The binder covered a mostly helical surface of UPF0435 protein BcerKBAB4_0386 from Bacillus mycoides, where acidic side chains lay among small and hydrophobic ones beside a loop.

Target sequence: MDLSVKSEANVEYMVEAIKEKLRMVNAGAMRAASFNEEMYEDLRDIYEHVMKRETFSISEMQAITEELGTLIKK

Starting minibinder, 92 residues: SQEEDARRIGELLREFQETGPRDPQRGYRIMFRIGRLFRKAFPGVSVEIIPASESPSISIERRGENVIIRIYVPGEALIVDVPVEVYEMVLQ

Predicted structure:
Amino acid sequence: MDLSVKSEANVEYMVEAIKEKLRMVNAGAMRAASFNEEMYEDLRDIYEHVMKRETFSISEMQAITEELGTLIKK
Amino acid sequence: SQEEDARRIGELLREFQETGPRDPQRGYRIMFRIGRLFRKAFPGVSVEIIPASESPSISIERRGENVIIRIYVPGEALIVDVPVEVYEMVLQ
């Protein structure tokens, strides 16, 4: 998977991987179509952070969720 | 823009100095956002979040032509190593 190439397929992959890794409940707003193309690099940055970690503290979960929320289309 | 992101980083650094050490959840959120903005605005800059046991705090140290920014939160630290000129832009 070459995430350096901006694409809707890559956005979908990253979003689904984040949802699974974080065991996100009620994440209906987190779909590939919800993400602005301009935010691709921001999403990838969060994805790479999430994939490097095995466990997440409450504070980290809140930080990740908040940052993801800023990337979603209004 | 890079300049807008740099200004935002400076605001976040000041916010961390004022409130982050006393509010661990807010401190972590500020630290995380600073790291993301540095990577976004200055793609070649070294930005890492690593395990750490220091008390919540921030330290900024000049080492030659670079500045090392260390932001400590419970369990982790954000370590940013930037050229002096980048740091000066952030301080605007």
């Amino acid at each position: 998977m070459d995430l350096s190439v901006k694409s809707e397929a890559n956005v979908e992959y990253m979003v689904e991987a984040i949802k699974e890794k974080l065991r996100m409940v009620n994440a209906g707003a987190m779909r590939a179509a919800s993400f602005n193309e301009e935010m691709y690099e921001d999403l990838r940055d969060i994805y790479e952070h999430v994939m490097k970690r095995e466990t997440f503290s409450i504070s980290e979960m809140q930080a990740i969720t908040e940052e993801l929320g800023t990337l979603i289309k209004k | 823009s890079q300049e807008e992101d740099a200004r935002r980083i400076g605001e976040l650094l000041r916010e961390f100095q004022e409130t982050g050490p006393r509010d661990p959840q807010r401190g972590y959120r500020i630290m995380f956002r600073i790291g993301r903005l540095f990577r976004k605005a200055f793609p070649g800059v070294s930005v890492e979040i690593i395990p750490a046991s220091e008390s919540p705090s921030i330290s900024i140290e000049r080492r030659g032509e670079n500045v090392i920014i260390r932001i400590y939160v419970p369990g982790e630290a954000l370590i940013v190593d930037v050229p002096v000129e980048v740091y000066e832009m952030v301080l605007q």

All structures and outcomes here were model-based predictions, untested by experiment. Each mutant carried substitutions in the binder and was compared with the baseline, the best design so far. The starting baseline had no reliable docked pose, so its contacts were unknown.

## Mutant 1

Arg29→Asp and Phe32→Arg, applied to the binder's second helix, yielded a looser predicted binder. No dependable pose emerged to explain why.

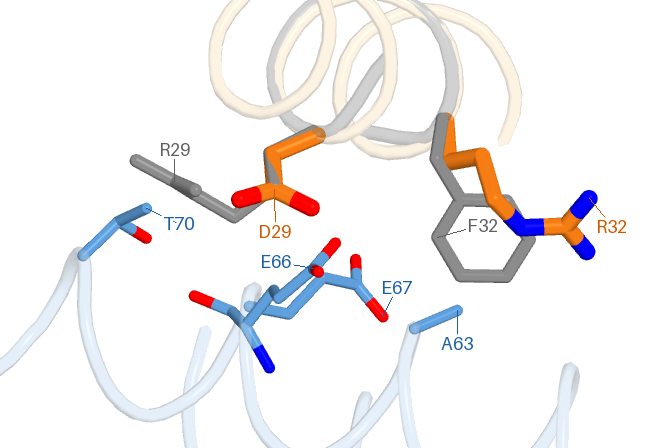
Arg29→Asp and Phe32→Arg near target Ala63, Glu66 and Glu67, with the old binder overlaid on the new pose (in close-ups, old side chains are gray, new ones orange and target residues blue). Only one of the repeated predictions is pictured each time, with dashes for its possible hydrogen bonds; the discussion ignores those that don't recur across predictions.

## Mutant 2

With Tyr28→Leu and Arg39→His in place on the same helix, predicted binding was weaker. The docking remained uncertain.

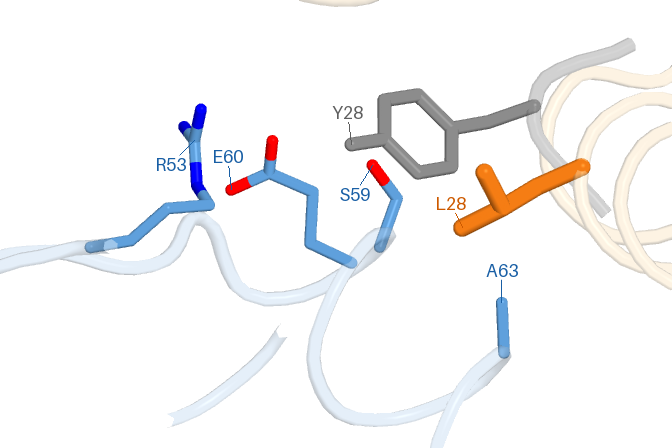
Tyr28→Leu near target Arg53, Ser59, Glu60 and Ala63.

## Mutant 3

With Arg36→Lys and Arg39→Phe, also on that helix, computed binding came out weaker. The pair removed a positive charge, but no contacts could be assigned.

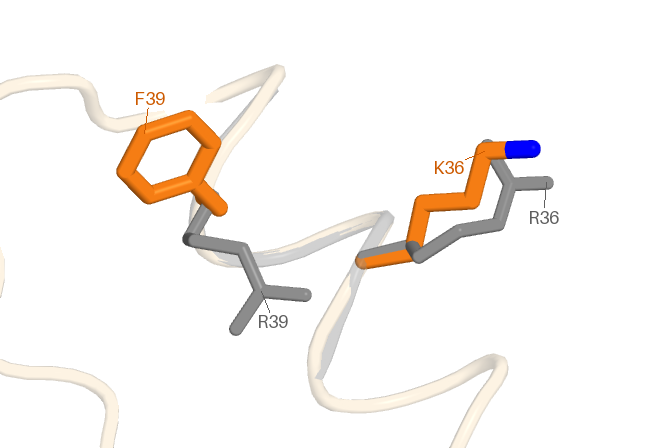
Arg36→Lys and Arg39→Phe, old binder overlaid on the new pose, with no target residue close enough to draw.

## Mutant 4

The predicted outcome of Gln25→Asp and Arg33→Glu was a loss of binding. No pose settled, though making this helix more negative plausibly suited an acidic target poorly.

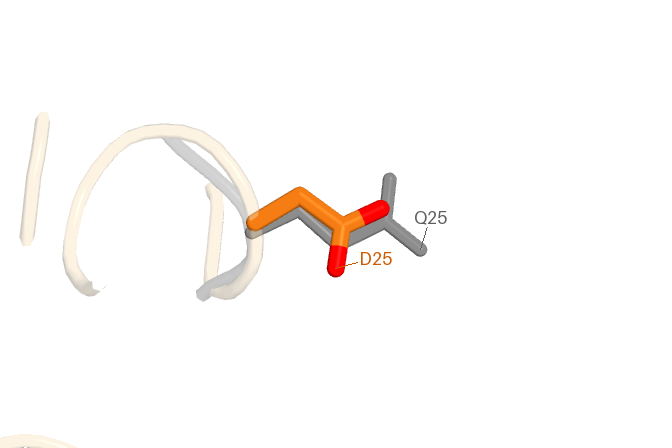
Gln25→Asp and Arg33→Glu, old binder overlaid on the new pose, with no target residue within drawing range.

## Mutant 5

When the helix took on Phe32→Lys and Arg39→Ala, its modelled engagement was impaired. Again there was no trustworthy pose to interpret.

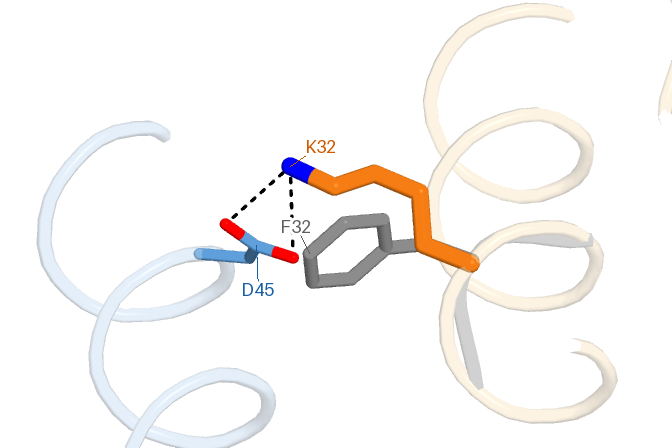
Phe32→Lys near target Asp45, with the old binder overlaid on the new pose.

## Mutant 6

Pro74→Asp and Gly75→Ser altered a binder loop. Taken together, they were predicted to bind far more tightly, and became the baseline. A credible pose appeared, with Asp74 hydrogen-bonded to target Ser59 and Ser75 making no steady contact. Replacing proline and glycine changes a backbone's preferred shapes, so the loop may have fitted better.

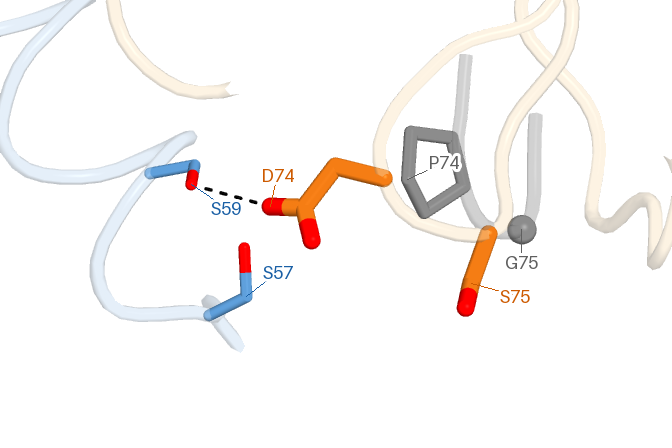
Pro74→Asp and Gly75→Ser near target Ser57 and Ser59.

## Mutant 7

Arg29→Gln replaced a side chain that lay against target Ala63 and formed a salt bridge with target Glu66. It yielded a far looser predicted binder, without a reliable pose. Glutamine is polar but neutral and shorter, suggesting that arginine's charge and reach mattered.

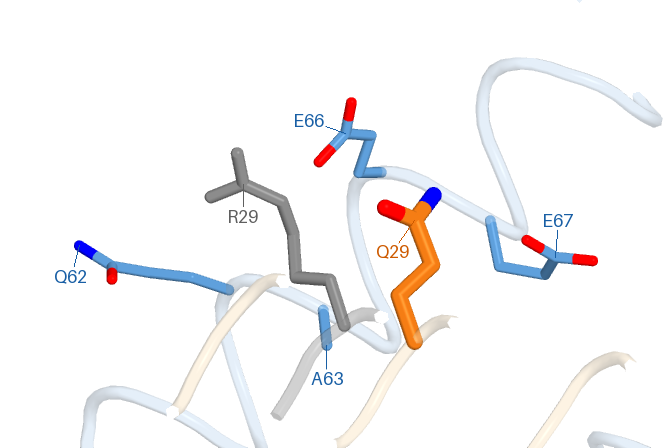
Arg29→Gln near target Gln62, Ala63, Glu66 and Glu67.

## Mutant 8

Gln25→Val and Phe32→Leu came next. Gln25 had only grazed target Ile58, Ser59 and Gln62, while Phe32 rested on target His49, Ala63, Ile64 and Glu67. With both in place, predicted binding was stronger, and the pair was kept.

Val25 nestled against target Ser59, Gln62 and Ala63, while Leu32 retained only His49. Binder Tyr28 left target Ser59, gaining Ile64 and a hydrogen bond to His49. Binder Arg29 gained packing on target Glu67, and binder Arg36 lost packing on Ile46 and Glu67. The helix may have seated more snugly, though neither substitution could be credited alone.

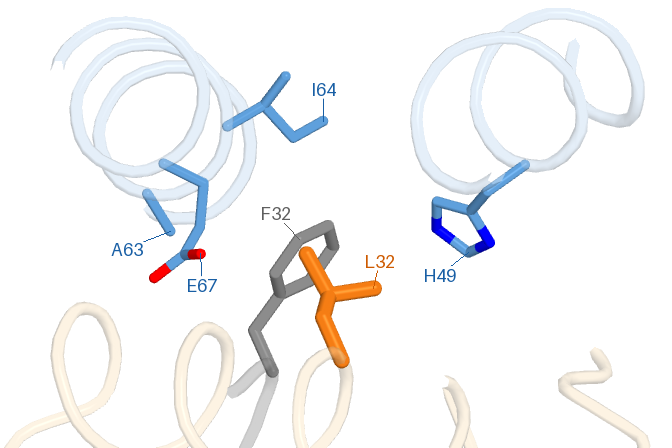
Phe32→Leu near target His49, Ala63, Ile64 and Glu67.

## Mutant 9

Glu76→Ala removed a strand side chain that hydrogen-bonded to target His49 and formed a salt bridge with Arg53, but sat near the target's like-charged Glu60. Computed binding came out stronger, giving a new baseline. Ala76 merely brushed target Arg53 and Glu60, while binder Ser75 gained a backbone hydrogen bond to Arg53. Relieving the repulsion probably outweighed the lost bonds.

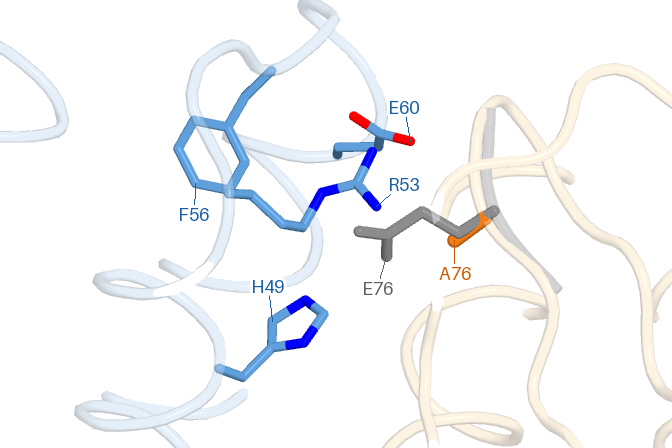
Glu76→Ala near target His49, Arg53, Phe56 and Glu60.

## Mutant 10

Pro51→Ile changed a loop residue that scarcely reached target Arg53. The predicted outcome was no real change in binding, and proline stayed. Isoleucine made equally little contact, so the position seemed peripheral.

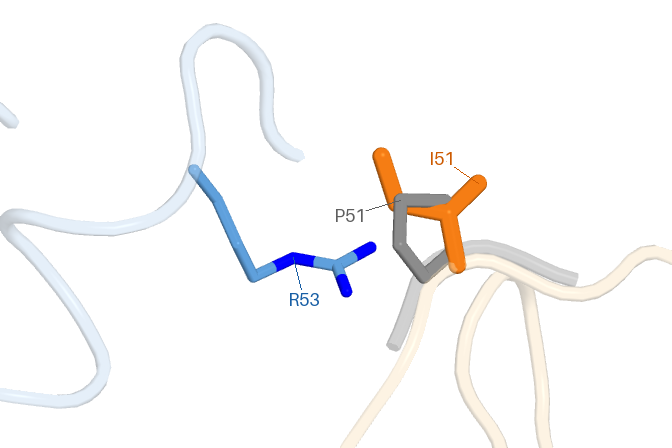
Pro51→Ile near target Arg53.

## Mutant 11

Leu32→Glu and Arg36→His changed a leucine resting on target His49 and an arginine that lay against target Asp42 and Asp45, with salt bridges to Asp42 and Glu67. When the binder took them on, modelled engagement was severely impaired and the pose became uncertain. Glutamate brought negative charge toward an acidic patch, and the shorter, mostly neutral histidine probably could not maintain the bridges.

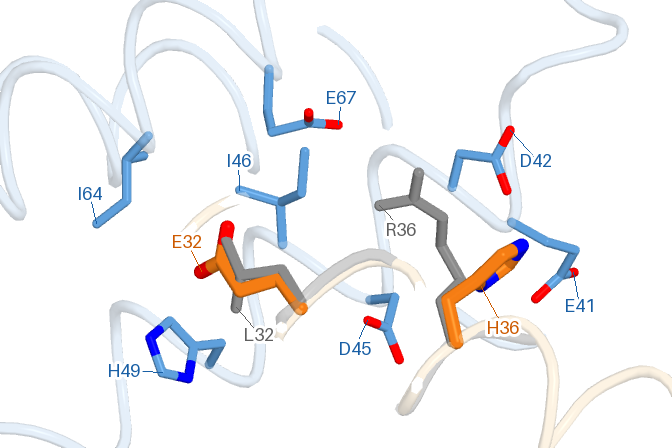
Leu32→Glu and Arg36→His, overlaid on the earlier pose, near target Asp42, Asp45, His49 and Glu67.

## Mutant 12

This mutant combined Pro24→Glu, Tyr28→Glu, Arg29→Tyr and Ile49→His. On the target, Pro24 had touched Ser59; Tyr28 had contacted His49, Glu60, Ala63 and Ile64; Arg29 had bridged Glu66 and Glu67; and Ile49 had leaned on His49. Taken together, the four were predicted to bind far less tightly, with no dependable pose. Lost aromatic packing, lost salt bridges and added negative charge were all plausible causes.

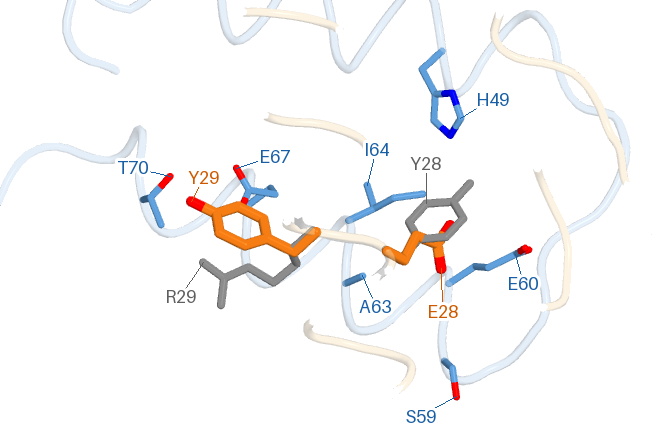
Tyr28→Glu and Arg29→Tyr, overlaid on the earlier pose, near target His49, Glu60, Ile64 and Glu67.

## Mutant 13

Leu32→Arg was paired with Asp74→Asn. Leu32 had rested on target His49, while Asp74 now hydrogen-bonded to target Ser57 and lay against the like-charged Glu60. The pair yielded a far looser predicted binder with no settled pose. Position 32 may have tolerated neither charge, or asparagine may have accepted the hydrogen bond less well.

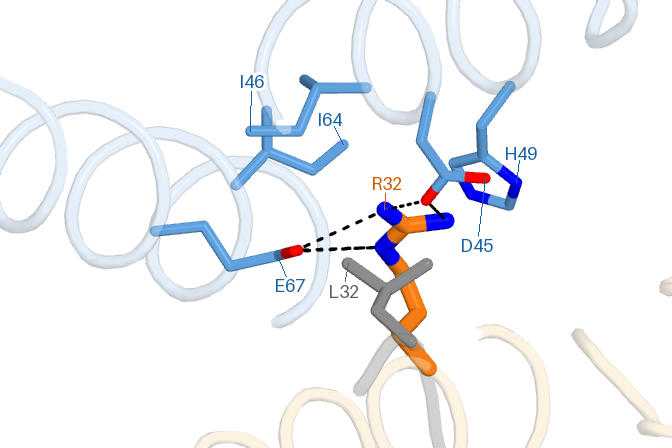
Leu32→Arg near target Asp45, Ile46, His49, Ile64 and Glu67.

## Mutant 14

Ser75→Arg replaced a serine that hydrogen-bonded to target Arg53 and Glu60 through both backbone and side chain. With it in place, predicted binding was about the same, and serine stayed. Arginine kept the backbone bonds, hydrogen-bonded to target Thr55 and lay along Ser57 and Glu60, perhaps compensating for the lost hydroxyl.

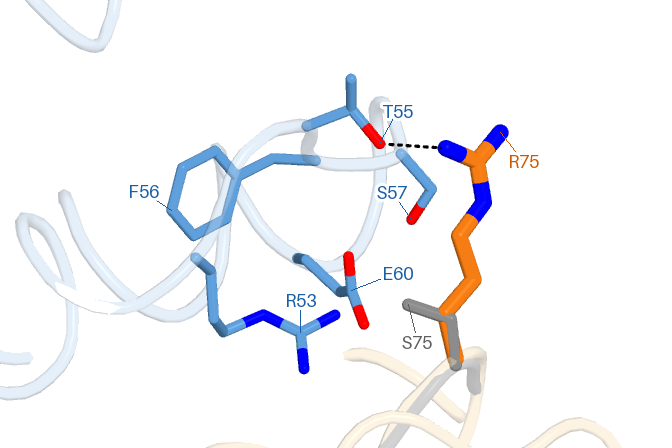
Ser75→Arg near target Arg53, Thr55, Ser57 and Glu60.

## Mutant 15

Tyr28→Phe and Asp74→Asn altered the hydrogen-bond partners of target His49 and Ser57, respectively. Computed binding came out far weaker, and the docking became unreliable. Phenylalanine lacks tyrosine's hydroxyl, but Asn74 had also featured in mutant 13, so either substitution could have been responsible.

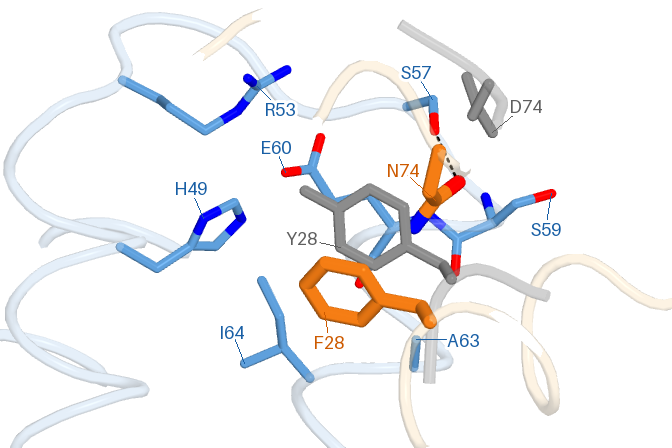
Tyr28→Phe and Asp74→Asn near target His49, Ser57, Glu60 and Ile64.

## Mutant 16

Leu32→Met, Ile49→Val, Ile50→Pro and Val82→Met came together. Leu32 and Ile49 had touched target His49, Ile50 had skimmed target Arg53, and Val82 had no steady contact. The predicted outcome was a gain in binding, and all four were carried forward.

Met32 reached target Ile46, His49, Ile64 and Glu67, and Val49 made a backbone hydrogen bond to target Arg53. Pro50 and Met82 remained marginal to the interface. Flexible methionine may have filled its site better, and proline may have steadied the loop, but the effects were not separated.

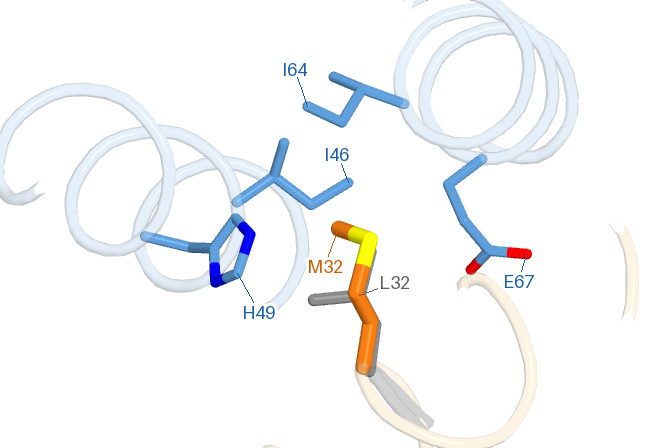
Leu32→Met near target Ile46, His49, Ile64 and Glu67.

## Mutant 17

Ser75→Gly and Ala76→Glu restored two starting residues, replacing the serine bonded to target Arg53 and Glu60 and the alanine that brushed them. When the binder took them on, modelled engagement was greatly impaired, leaving no reliable pose. Repulsion from target Glu60 likely returned, and glycine may have loosened the loop.

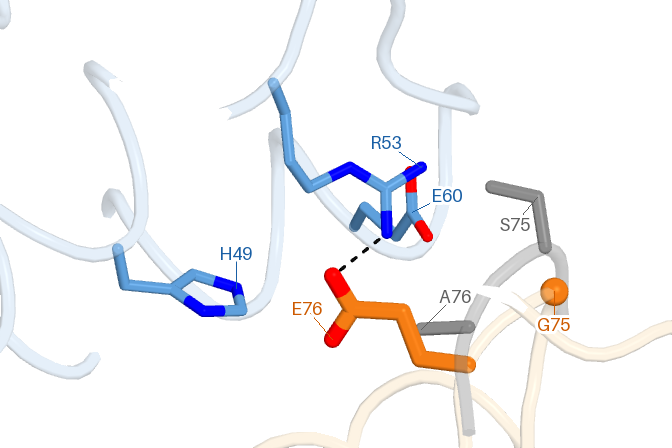
Ser75→Gly and Ala76→Glu near target His49, Arg53 and Glu60.

## Mutant 18

Arg33→Ile and Val49→Ala changed residues that made a salt bridge to target Glu67 and a backbone hydrogen bond to target Arg53, respectively. Taken together, they were predicted to bind far less tightly and were not kept. Ile33 still touched Glu67 but could not pair with its charge, and Ala49 lost steady contact. Binder Met32 also exchanged target Ile46 for Ala63. Either missing polar link could have contributed.

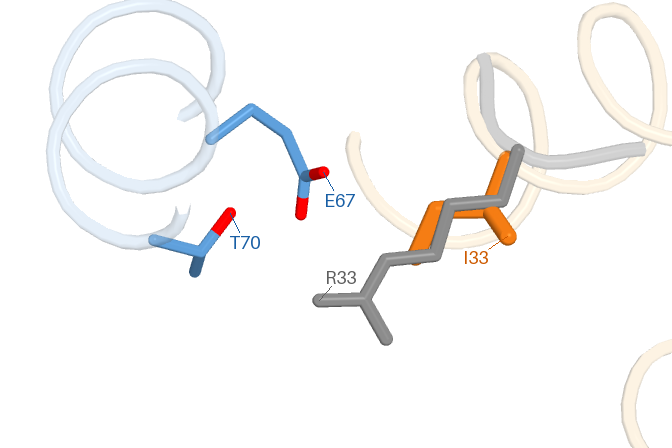
Arg33→Ile near target Glu67 and Thr70.

## What the target favored

Mutant 16 was the best design overall, with far stronger predicted binding than the start.

Final sequence: SQEEDARRIGELLREFQETGPRDPVRGYRIMMRIGRLFRKAFPGVSVEVPPASESPSISIERRGENVIIRIYVDSAALIVDMPVEVYEMVLQ

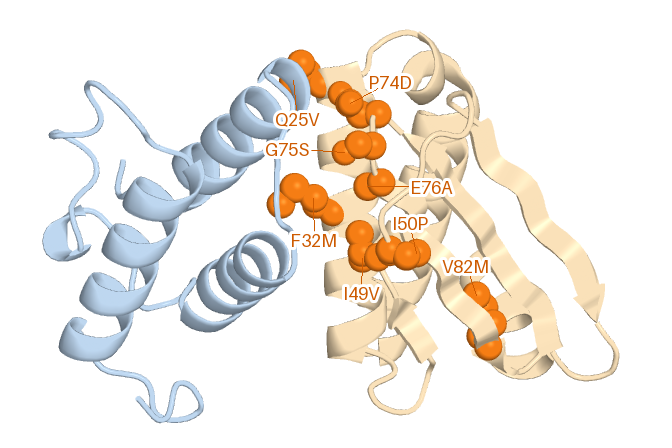
The final complex, with the target pale blue, the binder pale orange and side chains differing from the start as orange spheres.

The predictions favored a helix presenting arginines to the target's acids: Arg29 to Glu66 and Glu67, Arg33 to Glu67, Arg36 to Asp42 and Glu67, and Arg39 to Asp45. Of these, only Arg29 was tested alone. Alongside them, the models favored compact Pro24 and Val25 near target Ser59, a hydrogen-bonding aromatic at 28, and an uncharged, hydrophobic side chain at 32 between target Ile46, His49 and Ile64.

In the binder's loops, the preferred arrangement had Asp74 bonded to target Ser57 and the backbones of 49 and 75 bonded to target Arg53. Position 75 accepted serine or arginine, and neighboring 76 did better with small, neutral alanine. The predictions argued against removing the helix's arginines, putting either charge at 32, or placing glutamate at 76 beside target Glu60.